Interviewer: The target is ribonuclease P protein component 3 from Methanomicrobiaceae: MAYSDACVFPYPSGDTSVRRFALEAKYMGFDSIVCADGNGGVSGEFYGVRVYRALHLRQKNQNDLVKAMRKCRFKPDIILVSAGDATFNRAALSTGGVGILRGIHDAGSRAFDDVCGRKAAENSVAVDIDLSAIICRRGNPRQKALESFGEILKFQRKFGFPVSISSGASSYIHMRSVDEIVSLCGIFGMEEDEVKAALGSVDAIINSPPIIEVLDEAIDEVIPE

The starting design is a 63-residue minibinder: LKEDIKQIIEIVDRYEEVMKRKRAGPTEETDREIREVKRVARSKPPALAKAILKLMALLVRDN

Backbone model:
């Protein structure tokens, strides 16, 4: 099973080059990393670690989301969408080409409901556990993130949608090893086999046929880069 | 689970704050506070105590 860090932020967003993230990922036990900012990343491989180039979208309504997908000047390996309210999240989870929905822990209570769980499962959209919310926060924000991750896990066990795990790292020093991630995710009740399955979700999504063909055709129409 | 997370975070955040002060300048007070935080962590039921102590080690890192 190929383990992925589902989201890192290379220079210029962070302080670490893609190559240095890949080196750290190798030491941490990862087979691949997802680089969230397309300007800071190049698809490829360093140190035996695959580098996936992501399109990371932060729009708050479906129309703007689809417009941003169509305007992309490169062919992303995977599309990451920042969560909003429940209405937006349901729409994003039904939008073809979306690979990962991230940031539920910051989207407010009830941002992820049963409808979201069903749609994520039907469309094989991964819901991300962003470890930066544990590593880089303290106090009530950290507690609320852990509670949110526990709720995501509860929904995942009910509906069976994929889960991804990301460091959310702006610096390589914030990455954690596979074994450390198992320990961290244990805090909100995630079992070791669930963690390891979640670490495999990115490669499974990227190497699967497109869920909705229409969006793949739209993305291809914005080539060449 | 929510109550366990709350207990974990209260203890870990306290440990993290005391360790930050110790790195700036160890004192008898910081040493006492570290001993007390560890005593409180170990007083929890075994599974919870293990989780707290492990998180303290993982989240209180240089850099």
């Amino acid at each position: 099973m190929a383990y992925s860090d589902a989201c890192v932020f290379p220079y210029p967003s962070g302080d670490t080059s893609v190559r240095r993230f890949a080196l750290e990922a190798k030491y941490m036990g990862f087979d691949s990393i997802v680089c969230a900012d397309g300007n800071g990343g190049v698809s490829g491989e360093f140190y035996g670690v695959r580098v996936y180039r992501a399109l990371h979208l932060r729009q708050k309504n479906q129309n703007d989301l689809v417009k941003a997908m169509r305007k992309c000047r490169f062919k992303p390996d995977i599309i990451l969408v920042s969560a909003g309210d429940a209405t937006f999240n349901r729409a994003a989870l039904s939008t073809g080409g979306v690979g990962i929905l991230r940031g539920i822990h910051d989207a407010g209570s009830r941002a992820f409901d049963d409808v979201c769980g069903r749609k994520a499962a039907e469309n094989s959209v991964a819901v991300d556990i962003d470890l930066s919310a544990i590593i880089c926060r303290r106090g009530n924000p950290r507690q609320k993130a852990l509670e949110s991750f526990g709720e995501i896990l509860k929904f995942q066990r009910k509906f069976g949608f994929p889960v991804s795990i990301s460091s959310g790292a702006s610096s390589y020093i914030h990455m954690r090893s596979v074994d450390e991630i198992v320990s961290l995710c244990g805090i909100f009740g995630m079992e070791e086999d669930e963690v390891k399955a979640a670490l495999g979700s990115v490669d499974a999504i990227i190497n699967s046929p497109p869920i909705i063909e229409v969006l793949d055709e739209a993305i291809d129409e914005v080539i060449p880069e | 689970l929510k109550e366990d997370i709350k207990q974990i975070i209260e203890i870990v955040d306290r440990y993290e704050e005391v360790m930050k002060r110790k790195r700036a300048g160890p004192t008898e007070e910081t040493d006492r506070e570290i001993r007390e935080v560890k005593r409180v962590a170990r007083s929890k039921p075994p599974a919870l105590a293990k989780a707290i102590l492990k998180l303290m080690a993982l989240l209180v890192r240089d850099n």

What does the site look like?

Designer: The target offers a hydrophobic surface made of Ile134, Ile135, Leu146, Leu184 and Ile187, together with charged residues including Arg138, Arg142, Arg176 and Glu180. The binder meets it mainly with its first and third helices. All structures and changes in binding here are computational predictions, not measurements.

Interviewer: The first round changes the binder's isoleucine 9 to tyrosine. What happens?

Designer: It ranks lower. Ile9, on the first helix, rests against the target's Arg142, Gln143 and Leu146. The tyrosine variant cannot be placed reliably, so its contacts are unknown, though the ring may be too bulky there. Isoleucine stays.

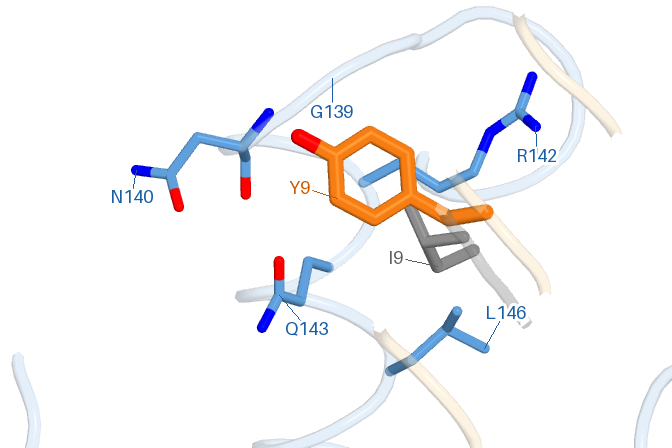
Isoleucine 9 to tyrosine, with the old side chain gray, the new one orange, and target residues including Arg142, Gln143 and Leu146 blue. Throughout, dashed lines are the polar contacts of just the one model drawn; the description keeps to bonds found in a majority of the models.

Interviewer: What about asparagine 63 to glycine, at the binder's C terminus?

Designer: The ranking is about the same. Asn63 only grazes the target's Ile173, and glycine has no stable contact. Elsewhere, binder Ile5 loses its packing on target Glu147, and binder Glu16 its salt bridge to target Arg138, at no evident cost. The mutation is not kept.

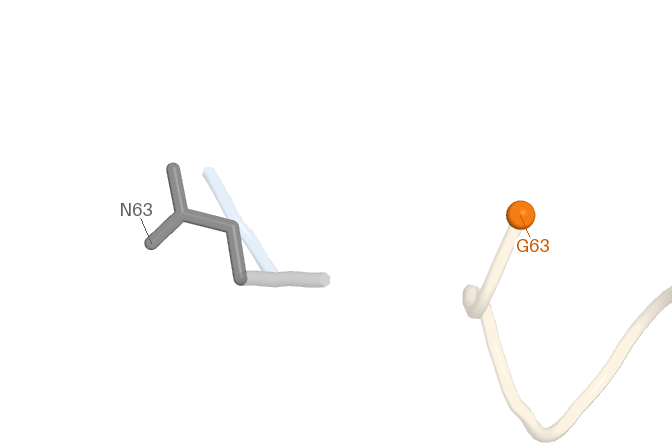
Asparagine 63 to glycine, with the old binder overlaid on the new pose and no target residue near enough to draw.

Interviewer: And lysine 6 to arginine, on the binder's first helix?

Designer: It ranks roughly level, so lysine stays. Lys6 lies against the target's Gln143, which arginine only brushes. The positive charge is preserved, and the looser contact seems to matter little.

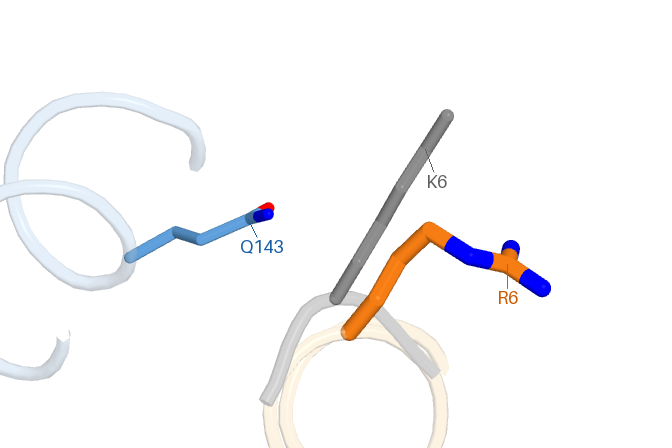
Lysine 6 to arginine, beside the target's Gln143.

Interviewer: How does the binder fare with lysine 44 to histidine?

Designer: The modelled interface is essentially unchanged. Neither side chain makes a lasting contact with the target from this loop position, which probably explains the indifference. Lysine is retained.

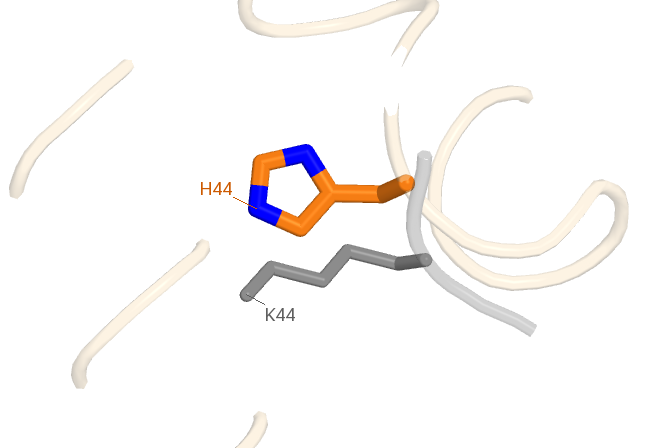
Lysine 44 to histidine, with no target residue close enough to show.

Interviewer: Back on the binder's first helix, what does glutamate 16 to tyrosine do?

Designer: The modelled interface deteriorates, and glutamate stays. Glu16 lies along the target's Arg138 and forms salt bridges with both Arg138 and Arg142. Tyrosine gives no dependable pose to inspect, but a neutral ring cannot replace that charge pairing, which is a likely reason for the drop.

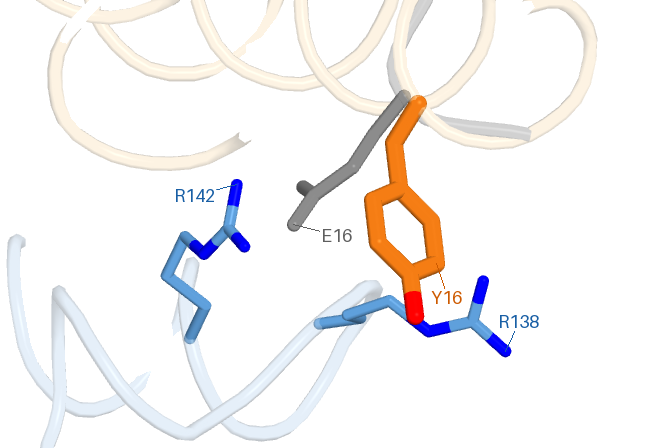
Glutamate 16 to tyrosine, with the target's Arg138 and Arg142.

Interviewer: On the binder's third helix, what comes of leucine 59 to valine?

Designer: It ranks about the same. Leu59 reaches the target's hydrophobic Ile134, Ile135 and Leu184, whereas the shorter valine touches Arg142. The backbone of binder Leu58 also gains a hydrogen bond to target Arg176, which may offset the lost packing. Leucine remains.

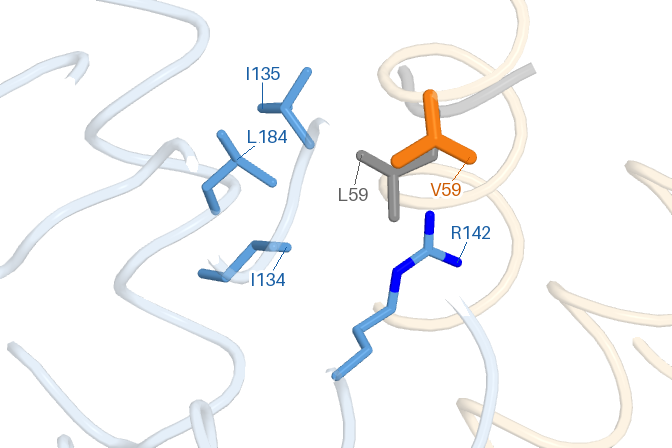
Leucine 59 to valine, with the target's Ile134, Ile135, Arg142 and Leu184.

Interviewer: And next door, leucine 58 to tyrosine?

Designer: The ranking hardly moves, and the mutation is set aside. Leu58 sits against the target's Glu180 and Leu184. Tyrosine keeps Glu180, trades Leu184 for Ser183, and hydrogen bonds through its backbone to target Arg176. Binder Arg61 gains a hydrogen bond to the backbone of target Met175, while binder Ile5 and Lys54 lose contact with target Glu147 and Ser183, respectively. The gains and losses may cancel.

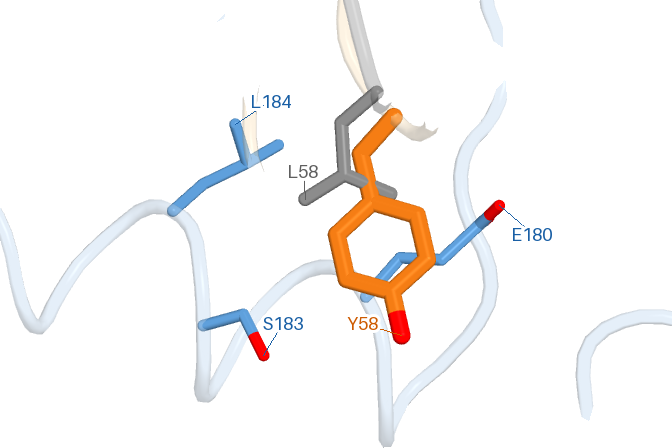
Leucine 58 to tyrosine, with the target's Glu180, Ser183 and Leu184.

Interviewer: What follows from isoleucine 5 to lysine, on the binder's first helix?

Designer: That variant ranks lower. Ile5 nestles against the target's Leu146 and Glu147, and with lysine the binder's placement becomes uncertain. Lysine could in principle pair with that glutamate, but putting a charge against leucine plausibly costs more. Isoleucine stays.

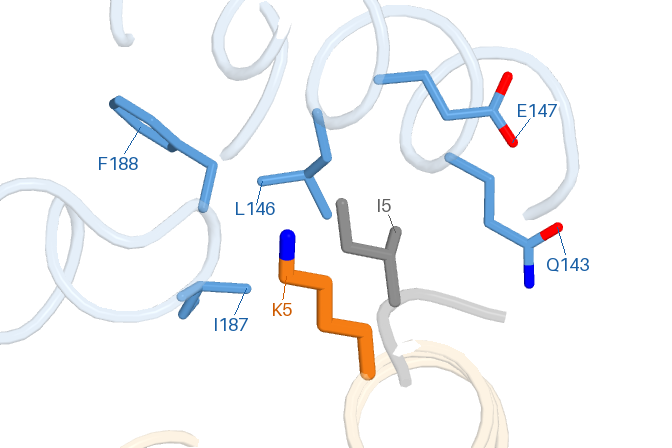
Isoleucine 5 to lysine, with target residues including Leu146, Glu147 and Ile187.

Interviewer: What about leucine 1 to valine, at the binder's N terminus?

Designer: There is no real change in rank. Neither residue holds a steady contact with the target in this round, so the starting sequence is still the best design so far.

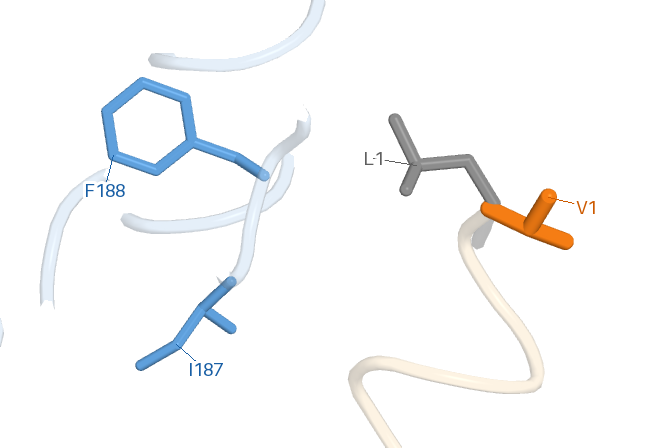
Leucine 1 to valine, with the target's Ile187 and Phe188.

Interviewer: The next round takes lysine 20 to aspartate, on the binder's first helix. How does it do?

Designer: It ranks higher. Lys20 holds a positive charge close to the target's Arg138, and aspartate forms a salt bridge there instead. Turning repulsion into attraction is the likely benefit. Binder Leu58 also gains the backbone hydrogen bond to target Arg176, while binder Lys54 comes away from target Ser183. This becomes the best design so far.

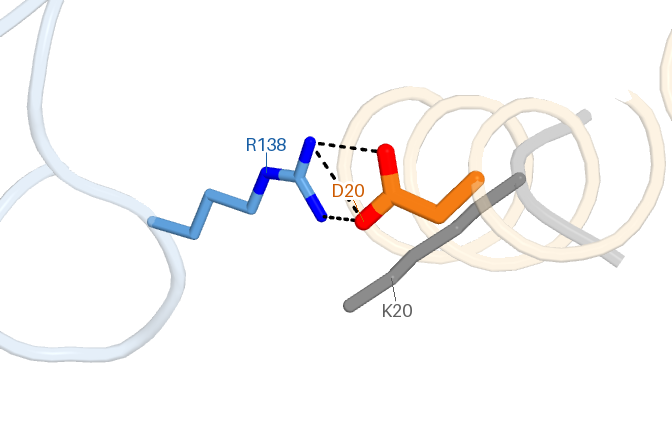
Lysine 20 to aspartate, beside the target's Arg138.

Interviewer: With Asp20 carried forward in the binder, what does leucine 1 to glutamine do?

Designer: It ranks about level with the best design so far. In that design Leu1 does touch the target's Phe188, and glutamine gives this up, so the contact appears dispensable. Leucine is kept.

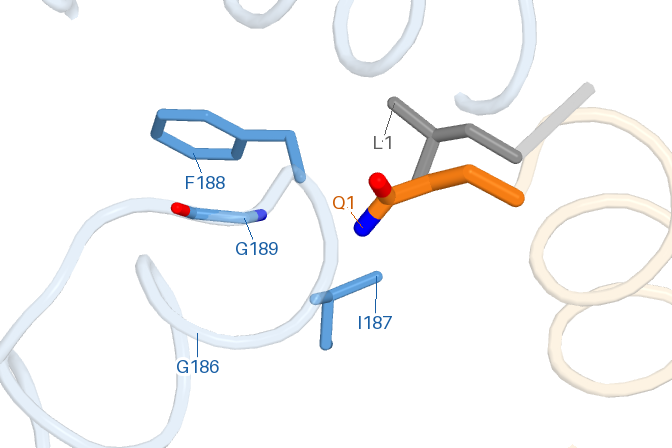
Leucine 1 to glutamine, with target residues including Ile187 and Phe188.

Interviewer: And aspartate 13 to glycine, within the binder's first helix?

Designer: The rank is much the same. Asp13 leans on the target's Arg138, hydrogen bonds to the backbone of Gly139 and forms a salt bridge with Arg142. Glycine loses all of that, while binder Ile9 picks up contact with target Gly139. The contacts don't explain why so little changes. Aspartate stays.

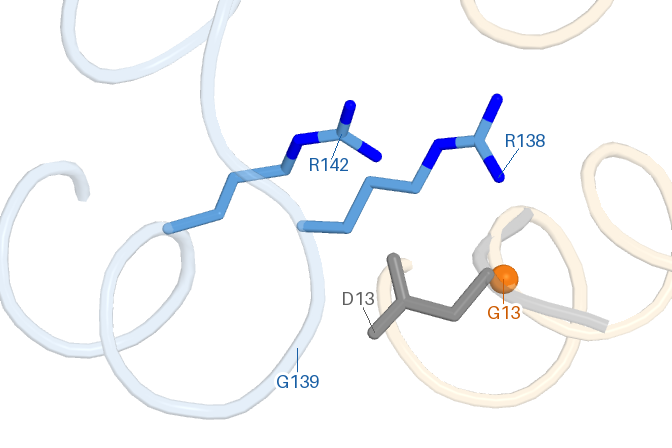
Aspartate 13 to glycine, with the target's Arg138, Gly139 and Arg142.

Interviewer: What happens with leucine 58 to alanine, on the binder's third helix?

Designer: The modelled interface improves. Alanine preserves the packing against the target's Glu180 and Leu184 and the backbone hydrogen bond to Arg176. Binder Leu55 now reaches target Leu184, and the backbone of binder Leu59 also bonds to Arg176, although binder Lys6 loses touch with target Gln143. A small side chain may let the helix settle in a way that neither leucine nor tyrosine allows. Ala58 joins Asp20 in the best design so far.

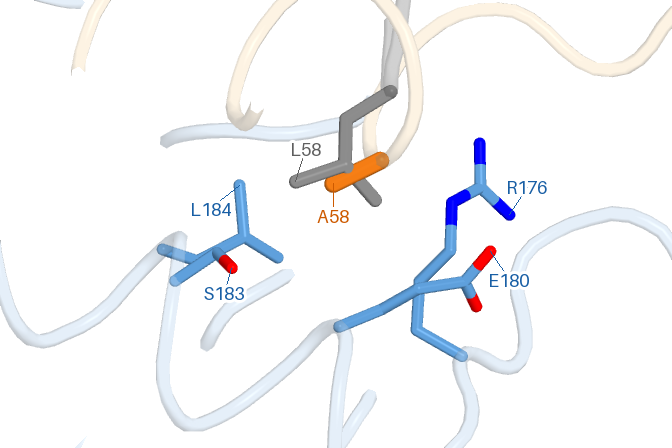
Leucine 58 to alanine, with the target's Arg176, Glu180, Ser183 and Leu184.

Interviewer: At the same position, what about alanine 58 to aspartate?

Designer: It ranks far lower. Aspartate hydrogen bonds to the target's Ser183, but sets its negative charge against Glu180 and lacks alanine's contacts with Arg176 and Leu184. Binder Leu59 also loses target Ile134. Repulsion between the carboxylates probably unsettles this end of the helix, so alanine stays.

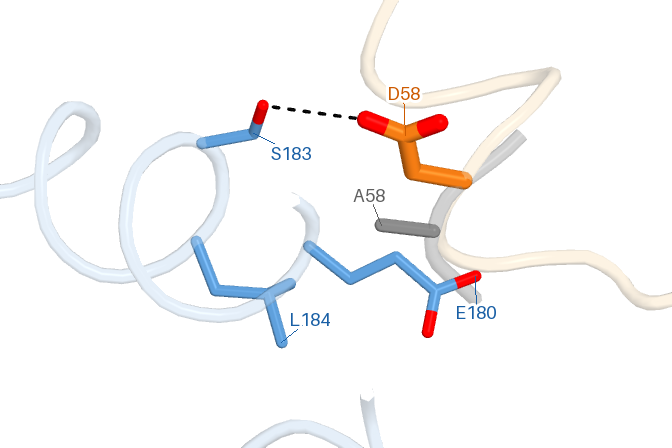
Alanine 58 to aspartate, with the target's Glu180, Ser183 and Leu184.

Interviewer: A turn earlier on that helix, how does leucine 55 to threonine fare?

Designer: It ranks far higher. Leu55 touches the target's Leu184 and Ile187, while threonine keeps only Ile187. The smaller residue might relieve crowding, but no new hydrogen bond appears, and the contacts alone don't account for so large a gain. Thr55 is carried into the best design so far.

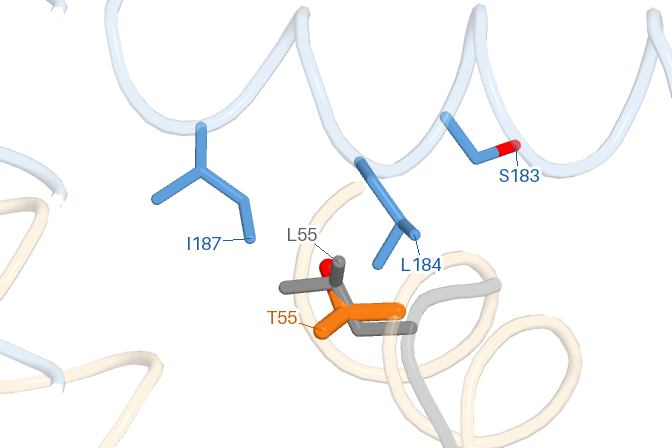
Leucine 55 to threonine, with the target's Ser183, Leu184 and Ile187.

Interviewer: And isoleucine 8 to proline, on the binder's first helix?

Designer: The modelled interface deteriorates sharply. Ile8 rests on the target's Ile187, whereas proline makes no stable contact. Binder Lys2 also loses target Glu147, and binder Ile5 loses both Leu146 and Glu147 on the target. Proline lacks the backbone amide hydrogen that a helix uses for hydrogen bonding, so it probably distorts this whole stretch. Isoleucine is retained.

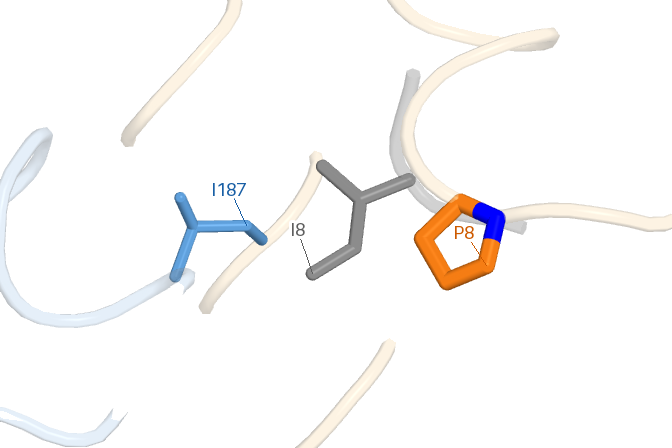
Isoleucine 8 to proline, beside the target's Ile187.

Interviewer: What does isoleucine 5 to histidine do on that helix?

Designer: It ranks lower and is dropped. In the best design so far, Ile5 spans the target's Gln143, Leu146, Glu147 and Ile187. Histidine lies against target Ile187 and Phe188 and hydrogen bonds to the Ile187 backbone, but abandons the rest. Together with the lysine result, this suggests the position prefers a nonpolar side chain that fits against the target's Leu146.

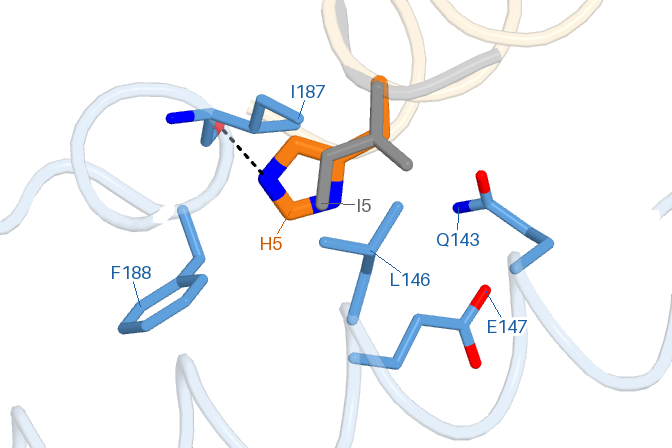
Isoleucine 5 to histidine, with the target's Gln143, Leu146, Glu147, Ile187 and Phe188.

Interviewer: Which design is best overall?

Designer: The one combining lysine 20 to aspartate, leucine 58 to alanine and leucine 55 to threonine. It ranks far higher than the start, and its interface is predicted with confidence. Its sequence is: LKEDIKQIIEIVDRYEEVMDRKRAGPTEETDREIREVKRVARSKPPALAKAILKTMAALVRDN

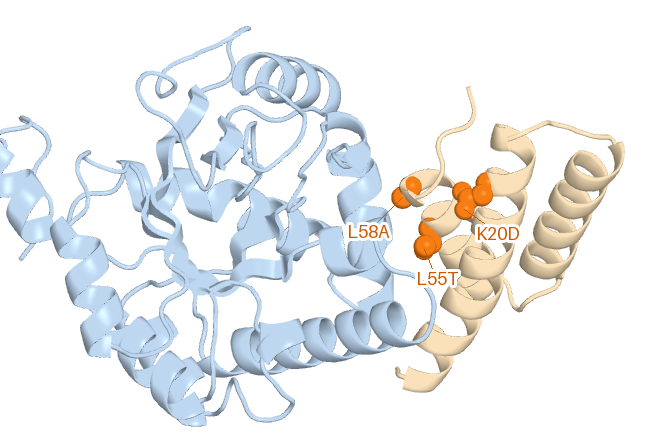
The whole final complex, with the target pale blue, the binder pale orange and the side chains that differ from the start as orange spheres.

Interviewer: So what does this target want from a binder?

Designer: The predictions favor acidic side chains facing the target's Arg138 and Arg142, especially at binder positions 16 and 20. The binder's Asp13 joins that network, though glycine does about as well. Earlier on the first helix, they favor isoleucines at 5, 8 and 9, which together cover the target's Leu146 and Ile187.

On the third helix, they favor compact residues: threonine at 55 against target Ile187, and alanine at 58 against target Glu180 and Leu184. The binder's backbone at 58 and 59 bonds to target Arg176, and its Leu59 covers target Ile134 and Ile135, although valine is tolerated there in the starting design. Binder positions 1, 6, 44 and 63 seem indifferent to the mutations tried.

The predictions argue against like charges beside the target's Arg138 or Glu180, tyrosine at binder position 9 or 16, lysine or histidine at 5, and proline within the contacting stretch of the first helix.